# Designing a minibinder for a Lactococcus polysaccharide lyase domain

The surface this binder covered was a stretch of β-strands, mixing hydrophobic and small polar side chains, with a tryptophan-bearing loop at one side and an arginine at the other. It belonged to a polysaccharide lyase family 8 C-terminal domain-containing protein from Lactococcus.

Target sequence: MEQAGYLAINFWNTTGGTAADITTDKPISLLKRAKGTQTTYTISDPTQKNKTAQIQLPKDFTHILSMSDGVNFEEATRKLIIDVSGSAGSAKQIIVE

Starting minibinder, 63 residues: SDEDERFLREHGIPVDEILEENVRDMRRLGLAPESMSDEEILEYLWVNIVPLLRVQLEAEAAQ

Structure prediction before any mutation:
């Protein structure tokens, strides 16, 4: 992560869980890219069998700058609700700062 | 895939370093089963994470 600014997290061996202050309810793959003041998360379902995933990002972001179609932010819980049922190879992205 | 790998390397992405660091991170974070060797974890990362690296790179280039 520090040298290239990338952190890849794969929850493939769980039904969900928490790692690096990121929590999910599904076995998703996630790539974190920190560059400057912005962080981009790119998320997919490697099993291609789930429809939605709930993801809690680290609490230190202040603004959501961008979200792919199918990514929704639930403000009361500060969780992302992500449609992961897209076509094979599709991924969803969210950019925060 | 060989195409994703070539694309990433052509754009200066240090794929080997990223994946090796990720193996260490997965073990540190408790995300990898103890029964899997580092080589087995790397193979999984090539299948599951390298496509995401390409998606991320393409998104950055479009900005």
């Amino acid at each position: 992560m520090e040298q290239a600014g990338y952190l890849a997290i794969n929850f493939w061996n769980t039904t969900g869980g928490t790692a690096a202050d990121i929590t999910t309810d599904k076995p998703i793959s996630l790539l974190k890219r920190a560059k400057g003041t912005q962080t981009t998360y790119t998320i997919s379902d490697p099993t291609q069998k789930n429809k939605t995933a709930q993801i809690q990002l680290p609490k230190d972001f202040t603004h959501i700058l961008s979200m792919s179609d199918g990514v929704n932010f639930e403000e009361a819980t500060r969780k992302l609700i992500i449609d992961v049922s897209g076509s094979a190879g599709s991924a969803k992205q969210i950019i925060v700062e | 895939s060989d195409e994703d790998e070539r694309f990433l390397r052509e754009h200066g992405i240090p794929v080997d370093e990223i994946l090796e660091e990720n193996v260490r991170d997965m073990r540190r974070l408790g995300l990898a089963p103890e029964s899997m060797s580092d080589e087995e974890i790397l193979e999984y990362l090539w299948v599951n994470i390298v496509p995401l690296l390409r998606v991320q790179l393409e998104a950055e280039a479009a900005q």

At the start, the binder's second helix lay against target Tyr6 and Ala8, and the following loop reached target Phe11 and Trp12. Its third helix crossed target Leu31 and Thr42 and formed a salt bridge with target Arg33.

All structures and binding changes here were predicted by computer, not measured. Each variant was built from and compared with the best design so far, called the parent. Mutations always refer to the binder.

## 1. D25Y

With D25Y, binding was predicted to be better. Binder Asp25, in the second helix, had only grazed target Leu7. Tyrosine rested against target Ala20 and hydrogen-bonded to its backbone, so its longer reach probably outweighed the contacts lost elsewhere, with target Ala19 and Thr42. This variant became the parent.

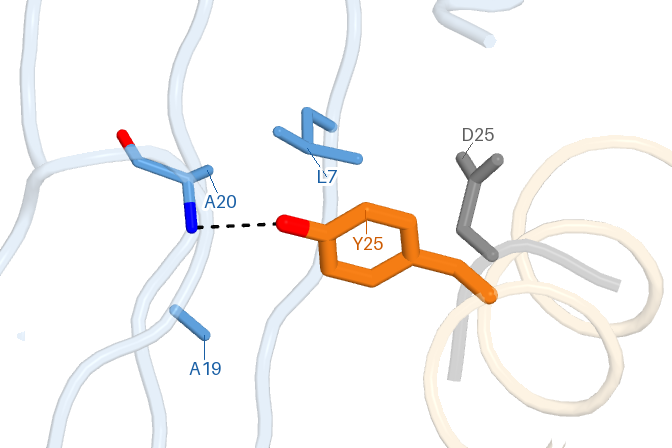
D25Y, with the old side chain in gray, the new one in orange, and target Leu7, Ala19 and Ala20 in blue. Here and below, any dashes link polar atoms that lie close in one sampled model; a bond that most other predictions lack is treated as absent in the text.

## 2. L31H

L31H seemed to diminish the predicted affinity. In the binder's loop, Leu31 had skimmed target Trp12, Thr18 and Ala19. Histidine settled against that alanine, but binder Ile41 lost its contact with target Trp12, possibly a poor trade. The parent was kept.

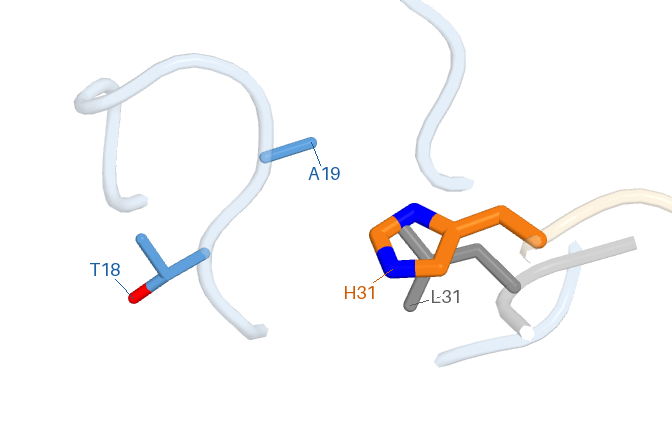
L31H beside target Thr18 and Ala19.

## 3. I13F

The computed effect of I13F on binding was unfavorable. Phenylalanine in this binder loop pressed against target Tyr6, which isoleucine had hardly reached, while binder Ile41 came away from target Trp12. The local gain may have disturbed the fit elsewhere, and the mutation was dropped.

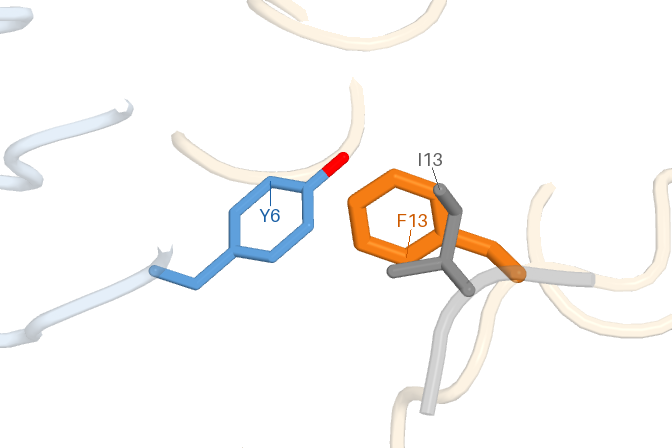
I13F beside target Tyr6.

## 4. P14N

For P14N, predicted affinity went down. This binder loop position stayed peripheral, brushing target Ala4 before and Gln3 afterward, but binder Tyr25 lost its hydrogen bond to target Ala20. Proline restricts the backbone, so it may have helped position the second helix. It was retained.

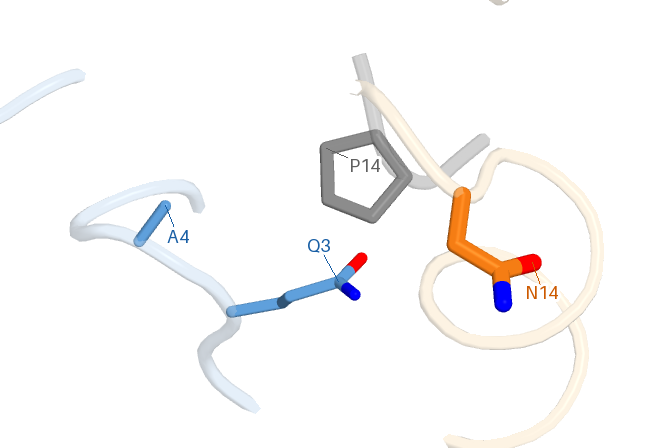
P14N near target Gln3 and Ala4.

## 5. N22D, L31H and L52H

When N22D, L31H and L52H were modeled together, the complex was greatly destabilized. In the parent, binder Asn22 had hydrogen-bonded to the backbone of target Ala8, binder Leu31 had made only glancing contacts, and binder Leu52 had sat on the strands. The variant could not be placed reliably, and this result alone could not single out a cause. The parent stood.

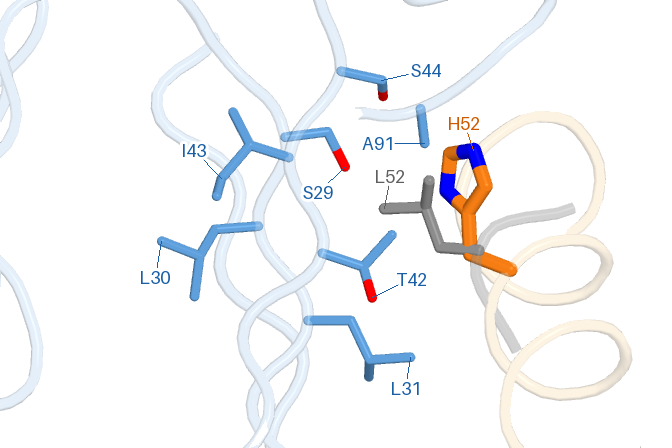
L52H from the triple mutant, with target Ser29 to Leu31, Thr42 to Ser44, and Ala91.

## 6. L52H

With L52H alone, binding was expected to be far poorer. Binder Leu52, in the third helix, had covered target Ser29, Leu30, Leu31 and Thr42, and no dependable arrangement emerged with histidine. A buried polar ring needs hydrogen-bond partners, which it perhaps could not reach in this background. The variant was set aside.

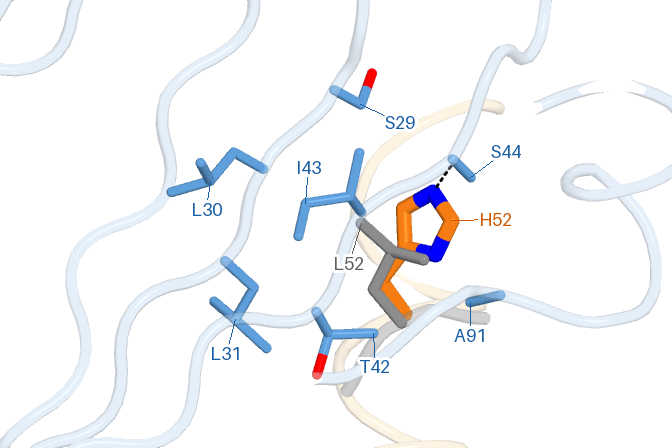
L52H among target Ser29, Leu30, Leu31, Thr42 and neighbors.

## 7. E21R, I49V and E60D

Together, E21R, I49V and E60D appeared to reduce the modeled affinity. In the second helix, binder Arg21 grazed target Gln3, where glutamate had made no lasting contact. In the third, binder Val49 still touched target Ala8 and binder Asp60 kept the salt bridge to target Arg33, although binder Gln56 slipped off target Leu31. These shifts did not identify a responsible mutation, and none was kept.

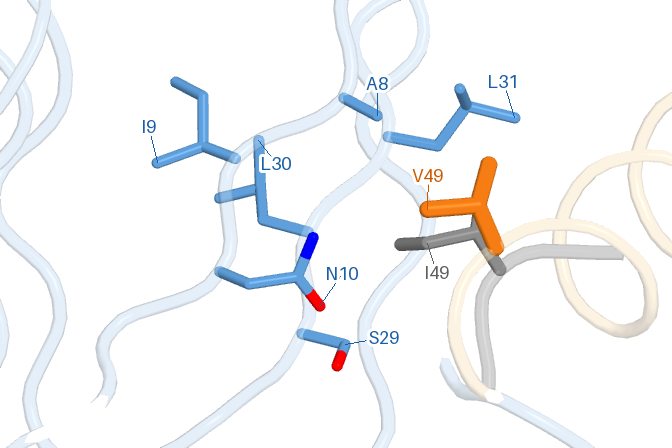
I49V with target Ala8 to Asn10 and Ser29 to Leu31.

## 8. N22D

By itself, N22D had an unfavorable predicted effect. Aspartate in the binder's second helix still touched target Ala8 but lacked asparagine's hydrogen bond to its backbone, and binder Ile41 left target Trp12. The likely cost was bringing a negative charge close to the strand without a partner. Asparagine stayed.

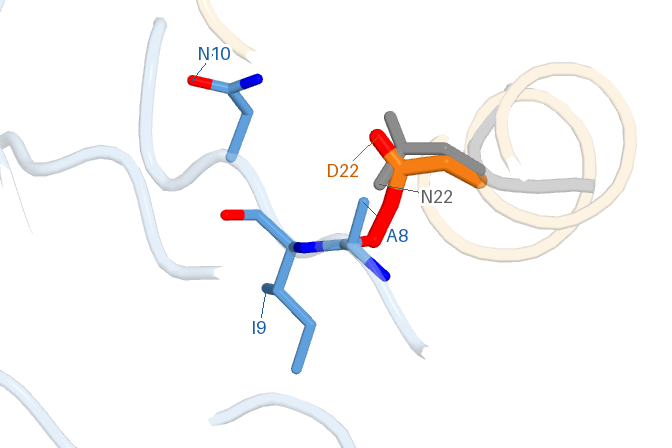
N22D beside target Ala8, Ile9 and Asn10.

## 9. L52P

L52P sent predicted affinity sharply down. Leucine's packing across the target strands gave way to a binder whose placement was uncertain. Proline lacks the backbone hydrogen a helix relies on, so it probably distorted the third helix as well as removing a central contact. The parent was unchanged.

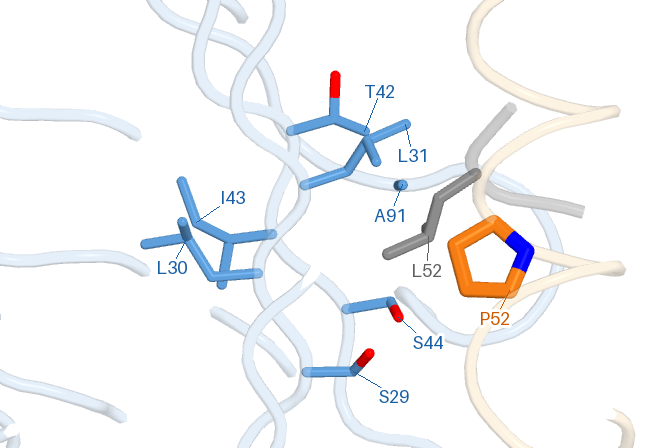
L52P with target Ser29 to Leu31, Thr42 to Ser44, and Ala91.

## 10. L31H, N48I and L52H

When L31H, N48I and L52H were modeled together, the complex was stabilized. Binder His52 kept most of leucine's contacts, extended to target Ile43, Ser44 and Ala91, and hydrogen-bonded to target Thr42 and Ser44. One helical turn away, binder Ile48 touched target Trp12 as well as Pro46, which asparagine had already reached. Binder His31 exchanged leucine's glancing contacts for packing against target Phe11 and Thr14.

Elsewhere, binder Asn22 gained a hydrogen bond to target Asn10, and binder Gln56 traded its bond to target Gln93 for one to the backbone of target Leu31.

Each histidine had been unfavorable alone, so their effects depended on context. Ile48 may have seated the helix where His52 could find polar partners, but N48I was never tried alone and the credit belonged to the combination. All three mutations entered the new parent.

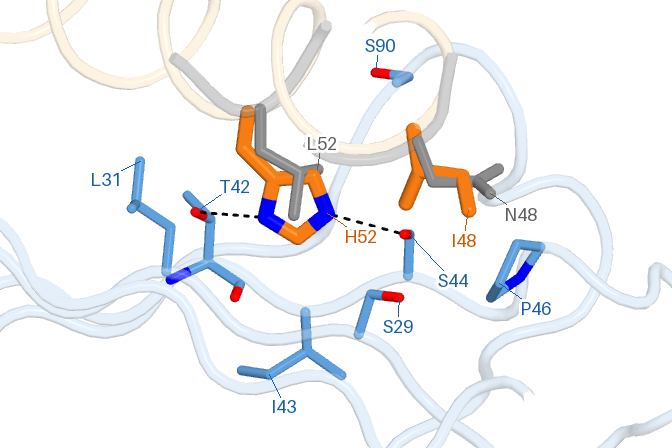
L52H and N48I with target Ser29, Leu31, Thr42, Ile43, Ser44, Pro46 and Ser90.

## 11. A61L

With A61L, binding was predicted to be far better. Neither alanine nor leucine at this position, near the end of the binder's third helix, made a persistent target contact, so contacts did not explain the gain. An effect on the binder's own fold was one possibility. This variant became the parent.

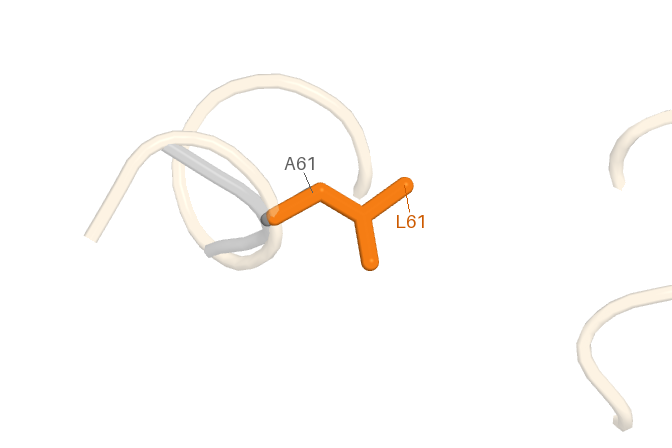
A61L, with no target residue close enough to be drawn.

## 12. H52D

H52D seemed to diminish the computed affinity greatly. Binder Asp52 kept a hydrogen bond to target Ser44 but lost histidine's broad packing and its bonds to target Thr42. Binder Ile48 also left target Trp12, and new contacts elsewhere did not compensate. A short, charged side chain probably filled this site poorly and was costly to bury. Histidine stayed.

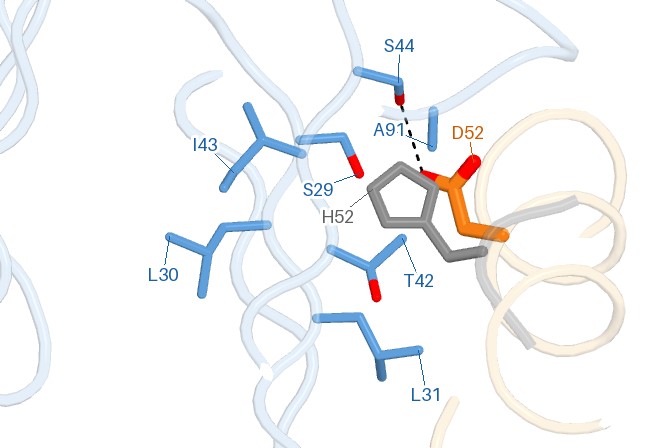
H52D among target Leu30, Leu31, Thr42, Ser44 and neighbors.

## 13. H31Y

The predicted effect of H31Y was unfavorable. Binder His31 had touched target Phe11 and Thr14, hydrogen-bonded to the backbone of target Asn10, and used its own backbone to bond to target Asn13. Tyrosine lay against target Leu7 and Ile9 instead, suggesting that the larger ring did not fit histidine's niche. The parent was kept.

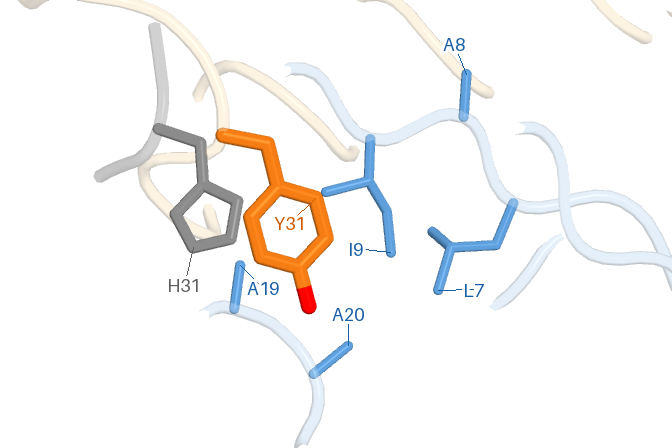
H31Y with target Leu7 to Ile9, Ala19 and Ala20, the old binder laid onto the new pose.

## 14. L53F

For L53F, modeled affinity fell steeply. Binder Leu53, in the third helix, had bridged target Tyr6 and Leu31. Phenylalanine kept the latter but swapped the tyrosine for target Ala8, while binder Met26 and His31 lost contacts with target Asn10, Asn13 and Thr14. The extra bulk may have shifted the binder, and the mutation was discarded.

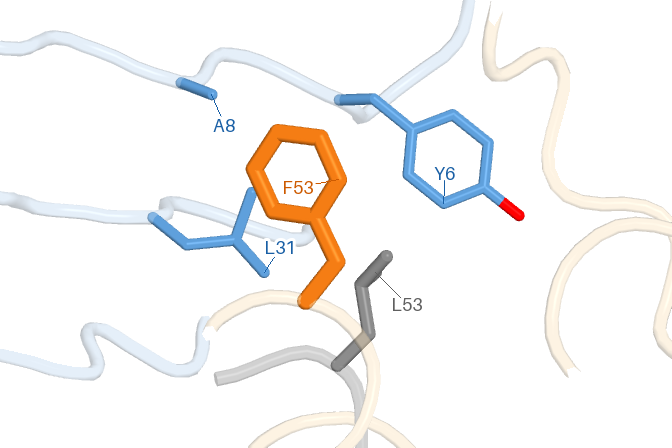
L53F with target Tyr6, Ala8 and Leu31.

## 15. N22F

When N22F was modeled, the complex was severely destabilized. Binder Asn22 had hydrogen-bonded to target Asn10 and the backbone of target Ala8. With phenylalanine there was no trustworthy placement to inspect, though a large ring plausibly had too little room against the strand. The parent stood.

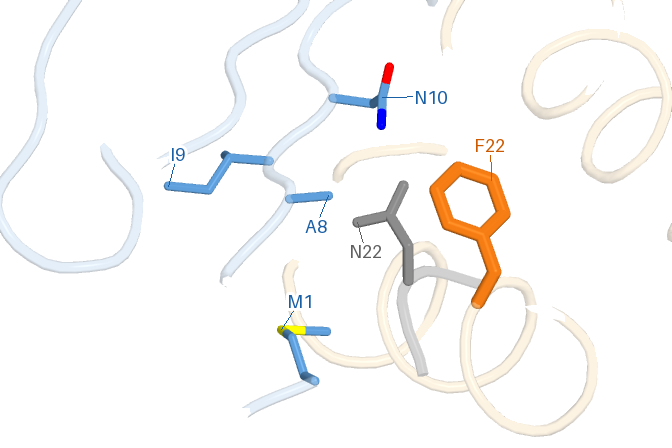
N22F laid onto the parent's pose, with target Met1, Ala8, Ile9 and Asn10.

## 16. Q56E

With Q56E, binding was expected to be far poorer. Binder Gln56, in the third helix, had touched target Thr40 and hydrogen-bonded to target Thr42 and the backbone of target Leu31. The variant had no reliable bound arrangement. Glutamate has nearly the same shape but is charged and cannot donate a hydrogen bond, which suggested that the amide mattered. Glutamine was retained.

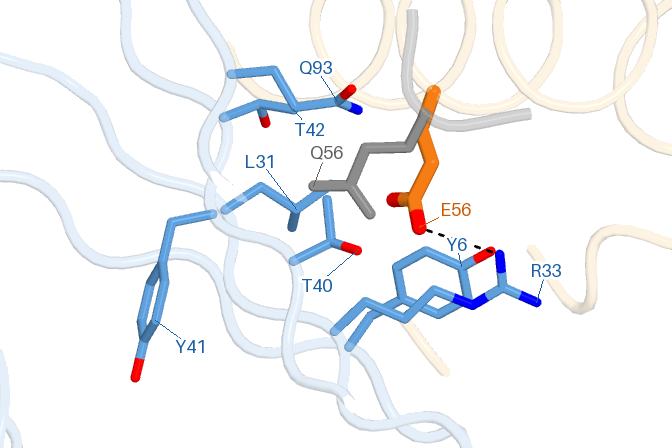
Q56E with target Leu31, Arg33, Thr40, Thr42 and neighbors.

## 17. V55A

V55A appeared to weaken predicted binding. Valine and alanine both made only faint contact from the binder's third helix to target Thr42, Ala91 and Gln93, but binder Pro51 lost its packing against target Ser90. Valine may have supported this edge of the interface, and it was kept.

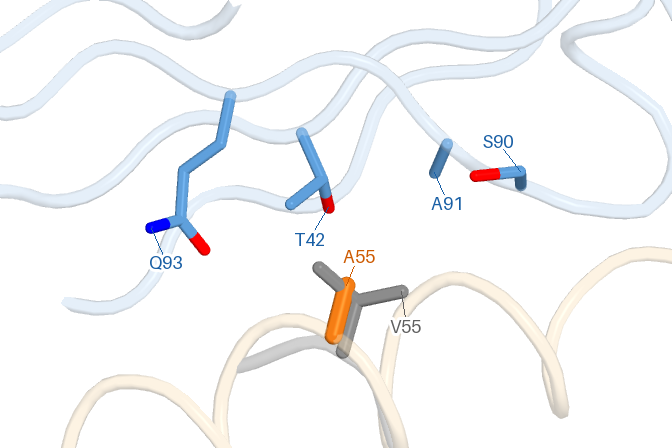
V55A near target Thr42, Ser90, Ala91 and Gln93.

## 18. N22T

The computed effect of N22T on binding was roughly neutral. Binder Thr22 still touched target Ala8 but made neither of asparagine's hydrogen bonds. Together with the aspartate and phenylalanine results, this suggested that small size and neutrality mattered more here than those bonds. With no clear gain, the parent was unchanged.

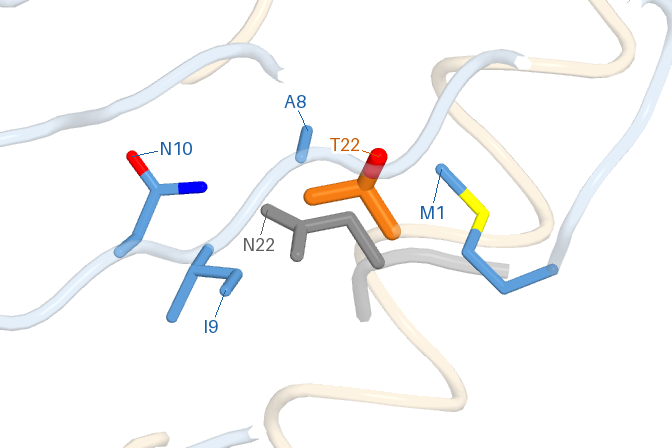
N22T with target Met1, Ala8, Ile9 and Asn10.

## 19. P51Y

P51Y brought predicted affinity far down. Binder Pro51, in the third helix, had nestled against target Gly89 and Ser90. Tyrosine hydrogen-bonded to the backbone of both and of target Ala91, but binder Asn22, His31 and Ile48 lost interactions with target Asn10, Asn13 and Trp12, respectively. Accommodating the ring probably pulled the binder away from those partners, and proline stayed.

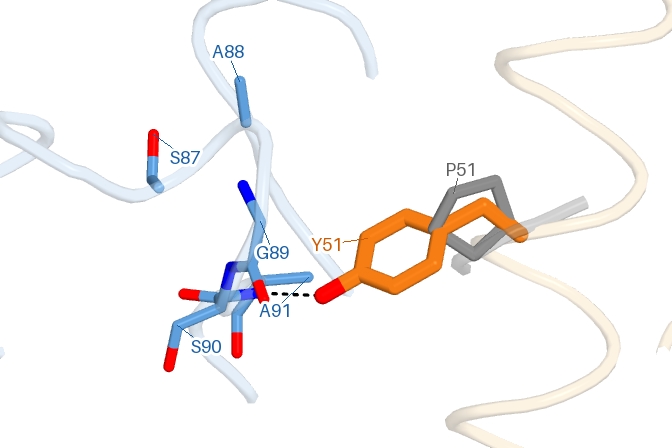
P51Y beside the target loop from Ser87 to Ala91.

## The final design and what the target wants

The best design was variant 11, carrying D25Y, L31H, N48I, L52H and A61L. It was predicted to bind far better than the starting design, with a confidently modeled interface.

Final sequence: SDEDERFLREHGIPVDEILEENVRYMRRLGHAPESMSDEEILEYLWVIIVPHLRVQLEAELAQ

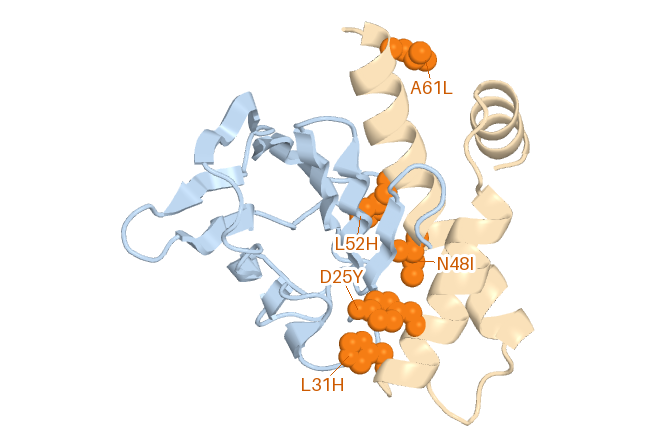
The final complex, with the target in pale blue, the binder in pale orange, and side chains that differ from the start as orange spheres.

Over the target's strands, the predictions favored close packing combined with uncharged hydrogen-bonding groups. Binder His52 matched target Thr42 and Ser44, but was favored only alongside binder Ile48 and His31, which engaged target Trp12 and its loop. The rest of the third helix did best with proline at 51, leucine at 53, valine at 55 and glutamine at 56. Binder Glu60 paired with target Arg33 and Lys35, and binder Leu61 was strongly favored without any steady target contact.

Along the second helix, the predictions favored a small neutral residue at binder position 22, facing target Ala8, and tyrosine at 25, reaching the backbone of target Ala20. In the preceding loop they preferred to keep binder Ile13 and Pro14.

They disfavored negative charge at binder positions 22, 52 and 56, proline at 52, and the large aromatic replacements tried at 13, 22, 31, 51 and 53. Several of those rings gained contacts locally while others were lost farther away, so the favored side chains were those that suited the fit of the whole interface.